# Exploring a nanobody's interface with a bacterial DNA polymerase

The target is a bacterial DNA-directed DNA polymerase, possibly just one domain of it.

Target sequence: MIEKLCILDIETTGFEPENSEILELYILKVADNEIIDEFYSLFKPNQKIENSNIHGITDEKVENAPTFQEMDNEITNFVEDTILVGHNINYFDLKFLNYYLQKPLKNKTIDTVQLSRKKLNEKVKNHKLITIAEYFDVSKPTHSAKDDVITTFEIYKKLSSIE

The binder is a 122-residue nanobody with binding loops CDR1, CDR2 and CDR3. Numbering runs sequentially along each chain, without an antibody scheme.

Starting nanobody: QVQLVETGGGLVQAGGSLRLSCAASGNTYNIVMMGWYRQAPGKQRELVAAILSTGKIDYADSVQGRFTISRDNAKNAVYLQMNSLTPEDTAVYFCNAVSEDPEITGVFYDYWGQGTQVTVSS

In silico complex, binder last:
């Protein structure tokens, strides 16, 4: 049985789900290191967006986007039976997703921060996504959910190849 | 699973020191890392210091040279000695433990304490 991965990243209006909302979700589905599917959505929040200088998402961009709740079943079905992969995913992305989804995701996760700690053992000054991307000379993150997922997938592959 | 209990937070003047303690209980045999994270209002939770099961230590740049993490294996405890504190160190500090799935390389489980407030006044 080939393990399927969903590499994901979100953009939000802030840092805590209790006072912030999800604006963007991108997911790459991968089997045997091959991309087999993808999911992308913007979401219309109930609050004004005040941090668009970080991620480029304005109130105008999301005016006609679905609500996060409208996409609940599609997201849950897309990631079913996969391992979730992300940078700081256990601490940031899943915190938001599980706050807003009707049923919390119970998927196993691979957090590339922790994988980097295991594999790069003091070879880098910190385990931020950009630092690891520079170490491996792969595409750099941009605070776009898609670009950051691509970077995360590239570093995941590099980290996994280290014995 | 793993339960973590933090103690030692409080109010201190700038330049002062505090020592945080964290005791781990439960199923601790697969733990690969223990450490401390902190979260200030309006900011993301960030790593402060971690000690790996190999004995290697990882510090955030902002605390290097001022904070020292240590471990007492007999007590299943980790400590964070915080010296030369500044108001920028004000945050809730969380003890963290990380275990690795015994069957799937790269799958990790995080365990968190409830957090302890550290406030550094000028």
């Amino acid at each position: 049985m080939i393990e399927k991965l969903c590499i994901l990243d979100i953009e939000t209006t802030g840092f805590e789900p209790e006072n912030s909302e999800i604006l963007e979700l991108y997911i790459l589905k991968v089997a045997d290191n091959e991309i087999i599917d993808e999911f992308y959505s913007l979401f219309k929040p109930n609050q004004k967006i005040e941090n668009s200088n970080i991620h480029g998402i304005t109130d105008e961009k999301v005016e006609n986007a679905p609500t996060f709740q409208e996409m609940d079943n599609e997201i849950t079905n897309f990631v079913e039976d996969t391992i979730l992969v992300g940078h700081n995913i256990n601490y940031f992305d899943l915190k938001f997703l599980n706050y807003y989804l009707q049923k919390p995701l119970k998927n196993k996760t691979i957090d590339t921060v922790q994988l980097s700690r295991k594999k790069l053992n003091e070879k880098v000054k910190n385990h931020k996504l950009i630092t690891i991307a520079e170490y491996f000379d792969v595409s750099k993150p941009t605070h776009s959910a898609k670009d950051d997922v691509i970077t995360t997938f590239e570093i995941y592959k590099k980290l996994s190849s280290i014995e | 699973q793993v339960q973590l209990v933090e103690t030692g937070g409080g109010l201190v003047q700038a330049g002062g020191s505090l020592r945080l303690s964290c005791a781990a209980s439960g199923n601790t045999y697969n733990i690969v890392m223990m450490g401390w994270y902190r979260q200030a209002p309006g900011k993301q939770r960030e790593l402060v210091a971690a000690i790996l099961s190999t004995g290697k230590i990882d510090y955030a740049d902002s605390v290097q040279g001022r904070f020292t993490i240590s471990r007492d294996n007999a007590k299943n405890a980790v400590y964070l000695q915080m010296n030369s504190l500044t108001p920028e160190d004000t945050a809730v500090y969380f003890c963290n433990a990380v275990s690795e799935d015994p069957e799937i390389t790269g799958v990790f489980y995080d365990y968190w304490g409830q957090g302890t407030q550290v406030t550094v006044s000028s």

The target site combines helical residues, including N90, Y91, Q114, L115, R117 and K118, with a strand spanning T109 to D111 and loop residues such as K108 and N121. All structures and outcomes here come from computation, with nothing measured. Each mutant is made from, and compared with, the current lead, meaning the best design so far.

## D101→W and I104→Q

Q: In CDR3, D101 forms a salt bridge with target K108, while I104 rests against target I83 and K108. What happens with tryptophan and glutamine in their places?

A: The mutant is a poorer predicted binder and is dropped. It has no reliable modelled pose. Losing the charge pair is a plausible cause, though either substitution could contribute.

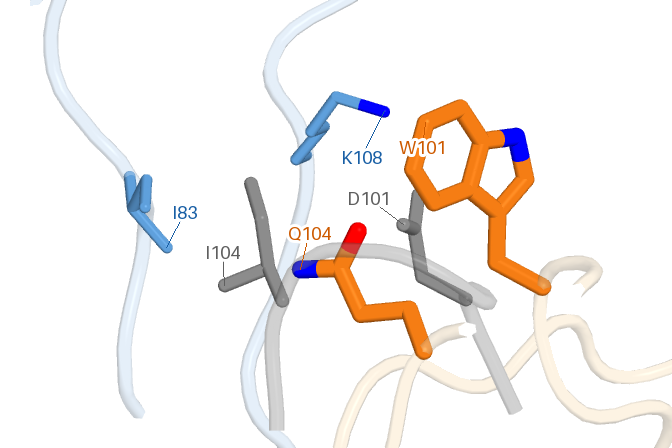
D101→W and I104→Q are overlaid on the earlier pose near target I83 and K108, with old side chains gray, new ones orange and target residues blue. Each close-up shows one of several predicted models, with close polar atoms joined by dashes; the text counts only contacts that most of the models share.

## D58→N

Q: D58 in CDR2 pairs its charge with target R117. Can asparagine stand in?

A: Predicted affinity is lower, so aspartate stays. The model cannot place this mutant with confidence. Asparagine is similar in size but neutral, which suggests that the charge matters.

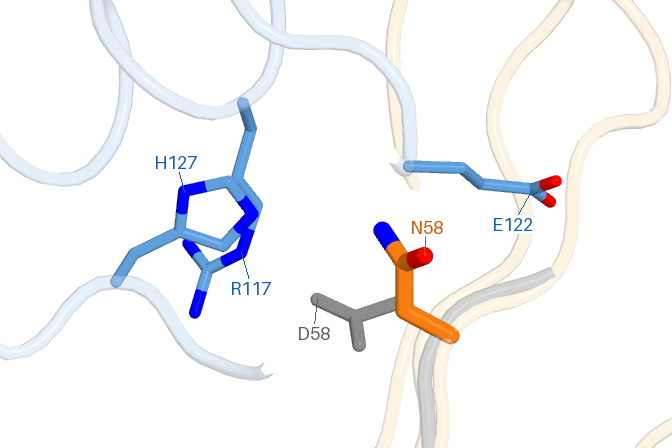
D58→N is laid onto the earlier pose beside target R117, E122 and H127.

## I57→R and G106→T

Q: I57 in CDR2 grazes target E122, and G106 in CDR3 only skims target T109, I110, D111 and L115. How do arginine and threonine fare?

A: The pair is predicted to be advantageous, and this mutant becomes the current lead. T106 packs against target I110 and L115, while R57 just brushes target N121. Binder L52 gains contact with N121, and binder I104 loosens from target K108. Covering a hydrophobic patch may explain the gain, but neither substitution is tested alone.

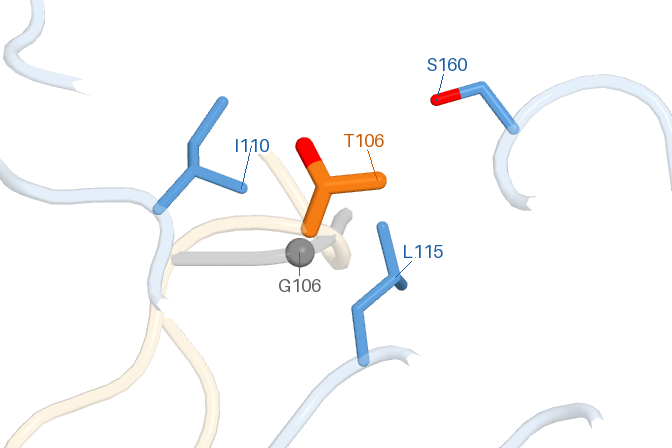
G106→T is shown with target I110, L115 and S160.

## T105→A

Q: T105 in CDR3 makes only glancing contact with target K118. Does trimming it to alanine matter?

A: The mutant is inferior by the score, so threonine remains. Alanine still grazes K118, and binder R45 sits near the like-charged target K95. These contacts offer no clear explanation.

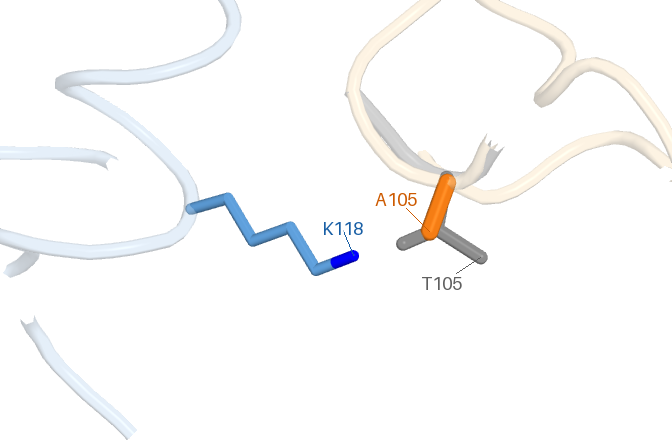
T105→A appears beside target K118.

## R57→Y and E100→I

Q: Binder R57 lightly touches target N121, and E100 in CDR3 makes a salt bridge with target K118. What follows from tyrosine and isoleucine here?

A: Predicted affinity is far lower, and the current lead stands. No trustworthy pose emerges. Isoleucine cannot pair with lysine's charge, a likely cost, although the tyrosine may share responsibility.

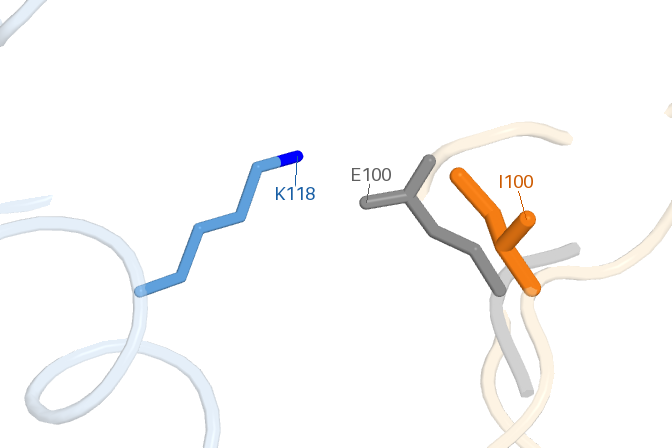
E100→I is superimposed on the earlier pose next to target K118.

## T106→M

Q: Binder T106 lies against target I110 and L115. What does the longer methionine do?

A: It is predicted to be tolerated, with little change, and is not adopted. M106 keeps those contacts and extends to target Y156 and S160. Binder I104 and Y109 engage target K108, but binder D58 loses its salt bridge to target R117, and some packing disappears. Gains and losses may cancel.

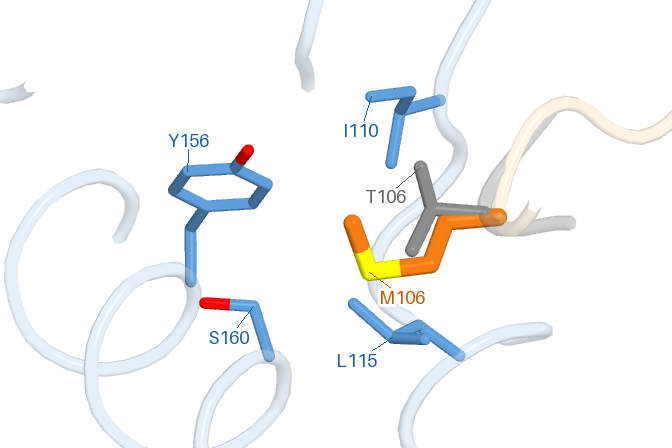
T106→M is drawn among target I110, L115, Y156 and S160.

## E100→D and Y109→I

Q: Binder E100 pairs with target K118, while Y109 in CDR3 scarcely meets target K108. What if they become aspartate and isoleucine?

A: By the model, this mutant is much less likely to bind, and it is set aside. Its pose is uncertain. The shorter aspartate may struggle to reach K118, or the tyrosine ring may have supported the loop.

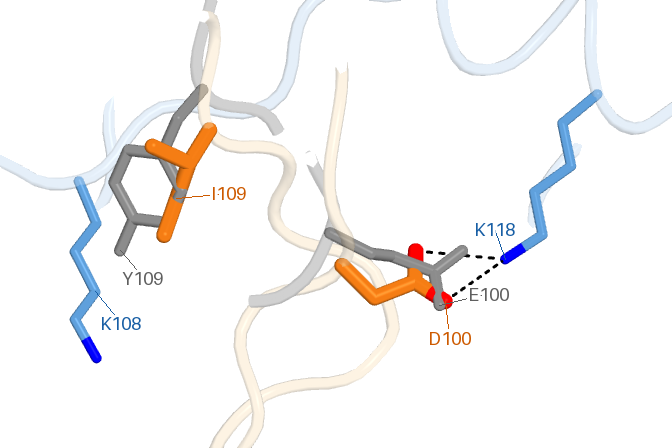
E100→D and Y109→I are shown with target K108 and K118.

## I104→R and T105→G

Q: Binder I104 now only brushes target I83 and K108, as binder T105 does target K118. How are arginine and glycine received?

A: Together they are predicted to be very damaging, and neither is kept. Without a dependable pose, the reasons are tentative: arginine brings positive charge toward K108, and glycine may make CDR3 too flexible.

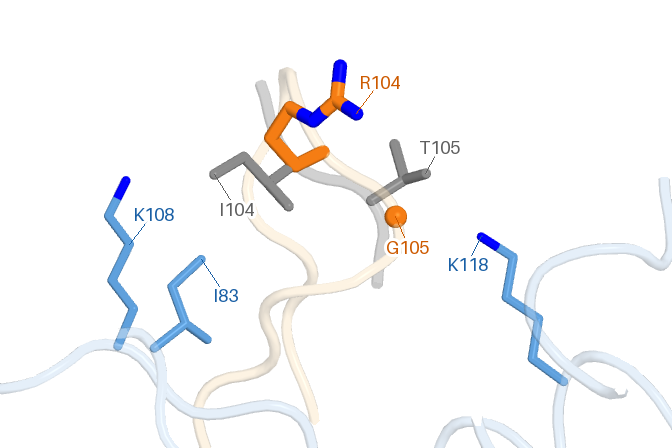
I104→R and T105→G are overlaid on the earlier pose near target I83, K108 and K118.

## M33→L and D110→T

Q: M33 in CDR1 leans on target R117, and D110 in CDR3 hydrogen-bonds to target N90 and Q114. What comes of leucine and threonine?

A: Predicted affinity is about the same, leaving the current lead in place. L33 still contacts R117, and T110 still bonds to N90. Preserving those roles may be enough, while a new backbone bond from binder F108 to target T109 may offset packing lost elsewhere.

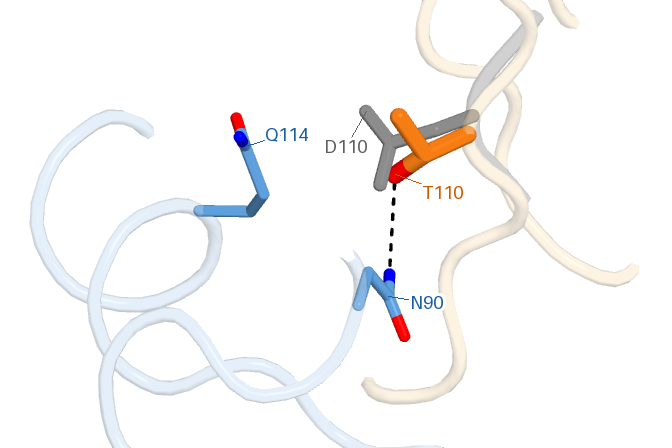
D110→T appears with target N90 and Q114.

## V107→Y

Q: V107 in CDR3 nestles against target K108, T109 and I110. How does tyrosine compare?

A: It makes a far poorer predicted binder, so valine stays. The model finds no convincing pose. A reasonable inference is that the space along this strand suits a compact side chain and cannot hold the ring.

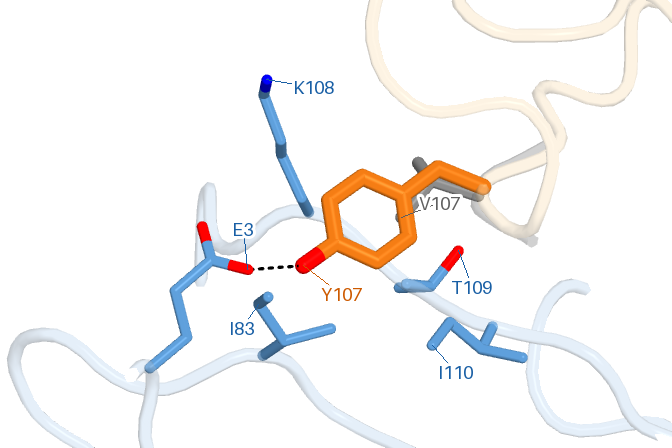
V107→Y is drawn with target E3, I83, K108, T109 and I110.

## I104→N and T106→M

Q: Binder I104 grazes target I83 and K108, and binder T106 contacts target I110 and L115. What happens when asparagine at 104 accompanies methionine at 106?

A: This mutant is superior by the score and takes over as the current lead. N104 lightly touches target E3 and I83, and M106 again adds target Y156 and S160. Hydrogen bonds appear from binder T105 to target K118 and from the binder's F108 backbone to target N90, though some packing is lost. Since methionine alone made little difference, asparagine seems to help in this pairing, perhaps by letting the loop settle differently.

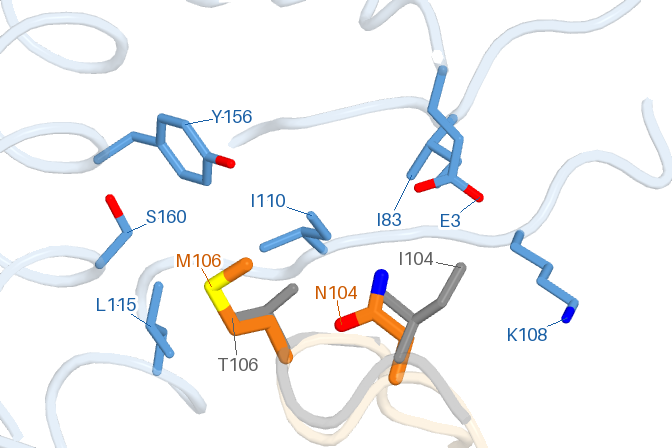
I104→N and T106→M are shown among target E3, I83, K108, I110, L115, Y156 and S160.

## K56→Y

Q: K56 in CDR2 rests on target E122. What is the effect of exchanging it for tyrosine?

A: Predicted affinity is much higher, and Y56 joins the current lead. It packs against target N121 and E122 and hydrogen-bonds to the N121 backbone and target H127. Binder M33 and L52 gain packing on target Q114 and R117, respectively. A broad ring tipped with a hydroxyl probably suits this polar loop by offering both surface contact and hydrogen bonding.

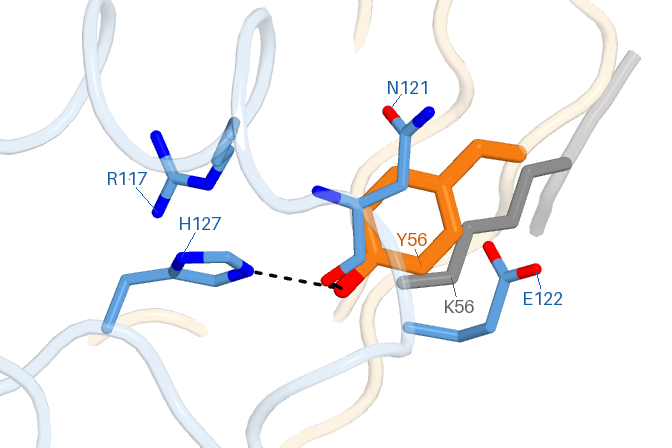
K56→Y is drawn beside target R117, N121, E122 and H127.

## F108→N and D110→T

Q: F108 in CDR3 lies on target Q114 and L115, its backbone bonded to target N90 and T109. Binder D110 also bonds to N90, close to the like-charged target D111. How do asparagine and threonine perform?

A: The result is a poorer predicted binder, which is discarded. It adopts a different pose, with N108 bonding to Q114 and the T109 backbone, and T110 merely grazing target N107. D110→T was tolerated alongside M33→L, so the missing ring is the likelier cause, though this is unproven.

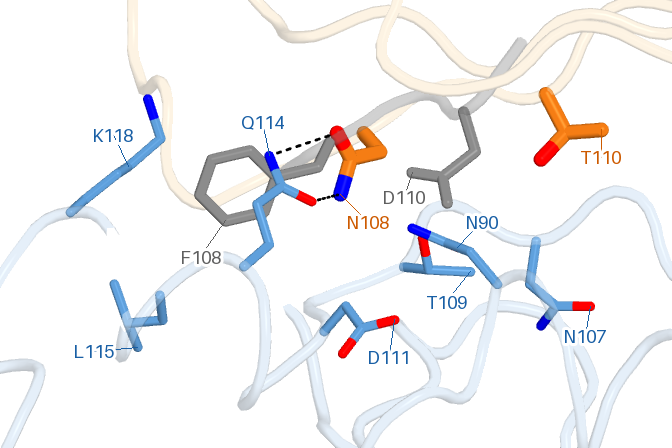
F108→N and D110→T appear with target N90, N107, T109, D111, Q114, L115 and K118.

## L52→M and Y56→K

Q: In CDR2, L52 contacts target R117, and Y56 engages target N121, E122 and H127. What do methionine at 52 and a return to lysine at 56 bring?

A: The mutant is far inferior by the score and goes no further. M52 only skims R117 and N121. K56 still touches N121 and E122 but lacks tyrosine's hydrogen bonds. That loss fits the earlier result at 56, although methionine may add to it.

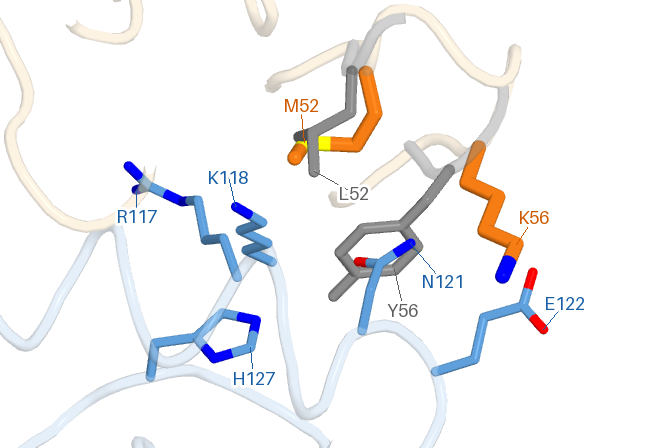
L52→M and Y56→K are shown near target R117, K118, N121, E122 and H127.

## D101→L

Q: Binder D101 holds a salt bridge with target K108. Can leucine take its place?

A: The substitution is predicted to be highly damaging, so aspartate is retained. L101 packs against K108 but cannot complement its charge, suggesting that contact alone is insufficient here.

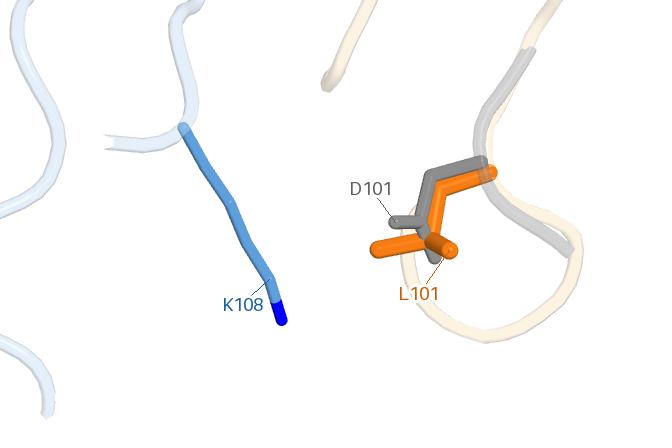
D101→L is drawn next to target K108.

## D110→Y

Q: Binder D110 touches and hydrogen-bonds to target N90, with the acidic target D111 nearby. What does a neutral tyrosine change?

A: Predicted affinity is far lower, and the current lead is unchanged. Y110 bonds to the N90 backbone and packs against target N90, L94 and T109. However, the pose shifts: binder Y37 loses its hydrogen bond to target R117, and binder F108 loses backbone bonds to N90 and T109. Accommodating the ring probably pulls the interface out of alignment.

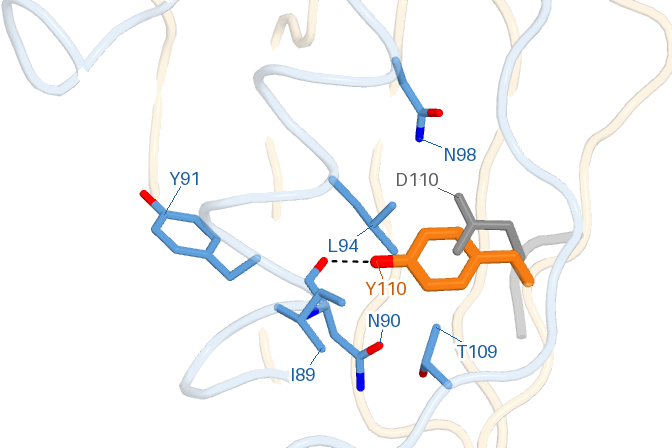
D110→Y is shown with the old binder laid onto the new pose, near target I89, N90, Y91, L94, N98 and T109.

## Y56→H and N104→V

Q: Binder Y56 hydrogen-bonds to target N121 and H127, while binder N104 brushes target E3 and I83. How do histidine and valine compare?

A: Binding is much less likely, by the model, and both are rejected. H56 packs against target N121 and E122 but hydrogen-bonds to E122 instead. V104 contacts target K108. The salt bridge from binder D58 to target R117 disappears, as does the backbone bond from binder T105 to target K118. Histidine may lack tyrosine's reach, and valine may rearrange CDR3, but their effects cannot be separated.

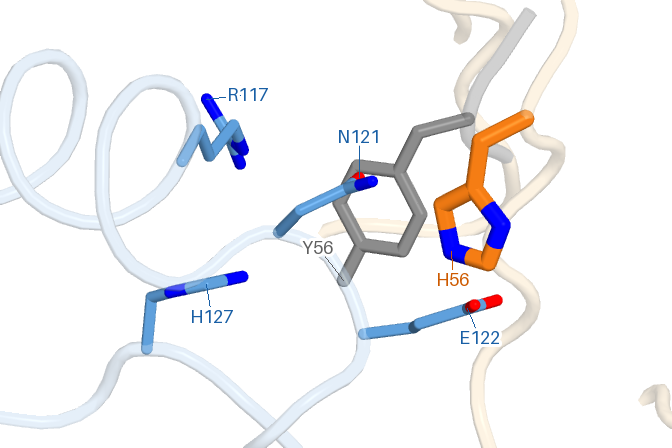
Y56→H appears beside target R117, N121, E122 and H127.

## What this target wants from a binder

The best design overall carries K56→Y, I57→R, I104→N and G106→M. It is a far better predicted binder than the starting nanobody, with a confidently modelled interface.

Final nanobody: QVQLVETGGGLVQAGGSLRLSCAASGNTYNIVMMGWYRQAPGKQRELVAAILSTGYRDYADSVQGRFTISRDNAKNAVYLQMNSLTPEDTAVYFCNAVSEDPENTMVFYDYWGQGTQVTVSS

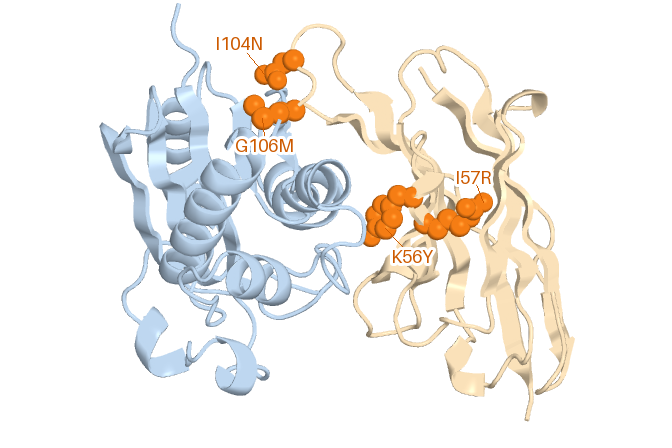
The whole final complex shows the target in pale blue and the binder in pale orange, with side chains that differ from the start as orange spheres.

The predictions favor acidic side chains facing the target's basic ones: binder D58 with target R117, D101 with target K108, and E100 with target K118. Single substitutions support the first two, whereas E100 changes only alongside other residues. They also favor tyrosine at binder position 56, the clearest individual gain, where it reaches target N121 and H127.

In CDR3, the model prefers threonine at 105, compact valine at 107 and, less certainly, phenylalanine at 108 against target Q114 and L115. Either threonine or methionine at binder position 106 covers target I110 and L115, with methionine faring best alongside binder N104. Binder position 110 appears to suit a small polar residue that can bond to target N90. The nanobody's framework contributes too, with Y37 meeting target R117 and Q39 and W112 meeting target Y91, though these positions are untested.

The predictions argue against neutralizing the salt bridges, placing bulky tyrosine at binder positions 107 or 110, and assuming that a lightly touching residue is free to change. New local contacts may bring no predicted benefit when established ones are lost elsewhere.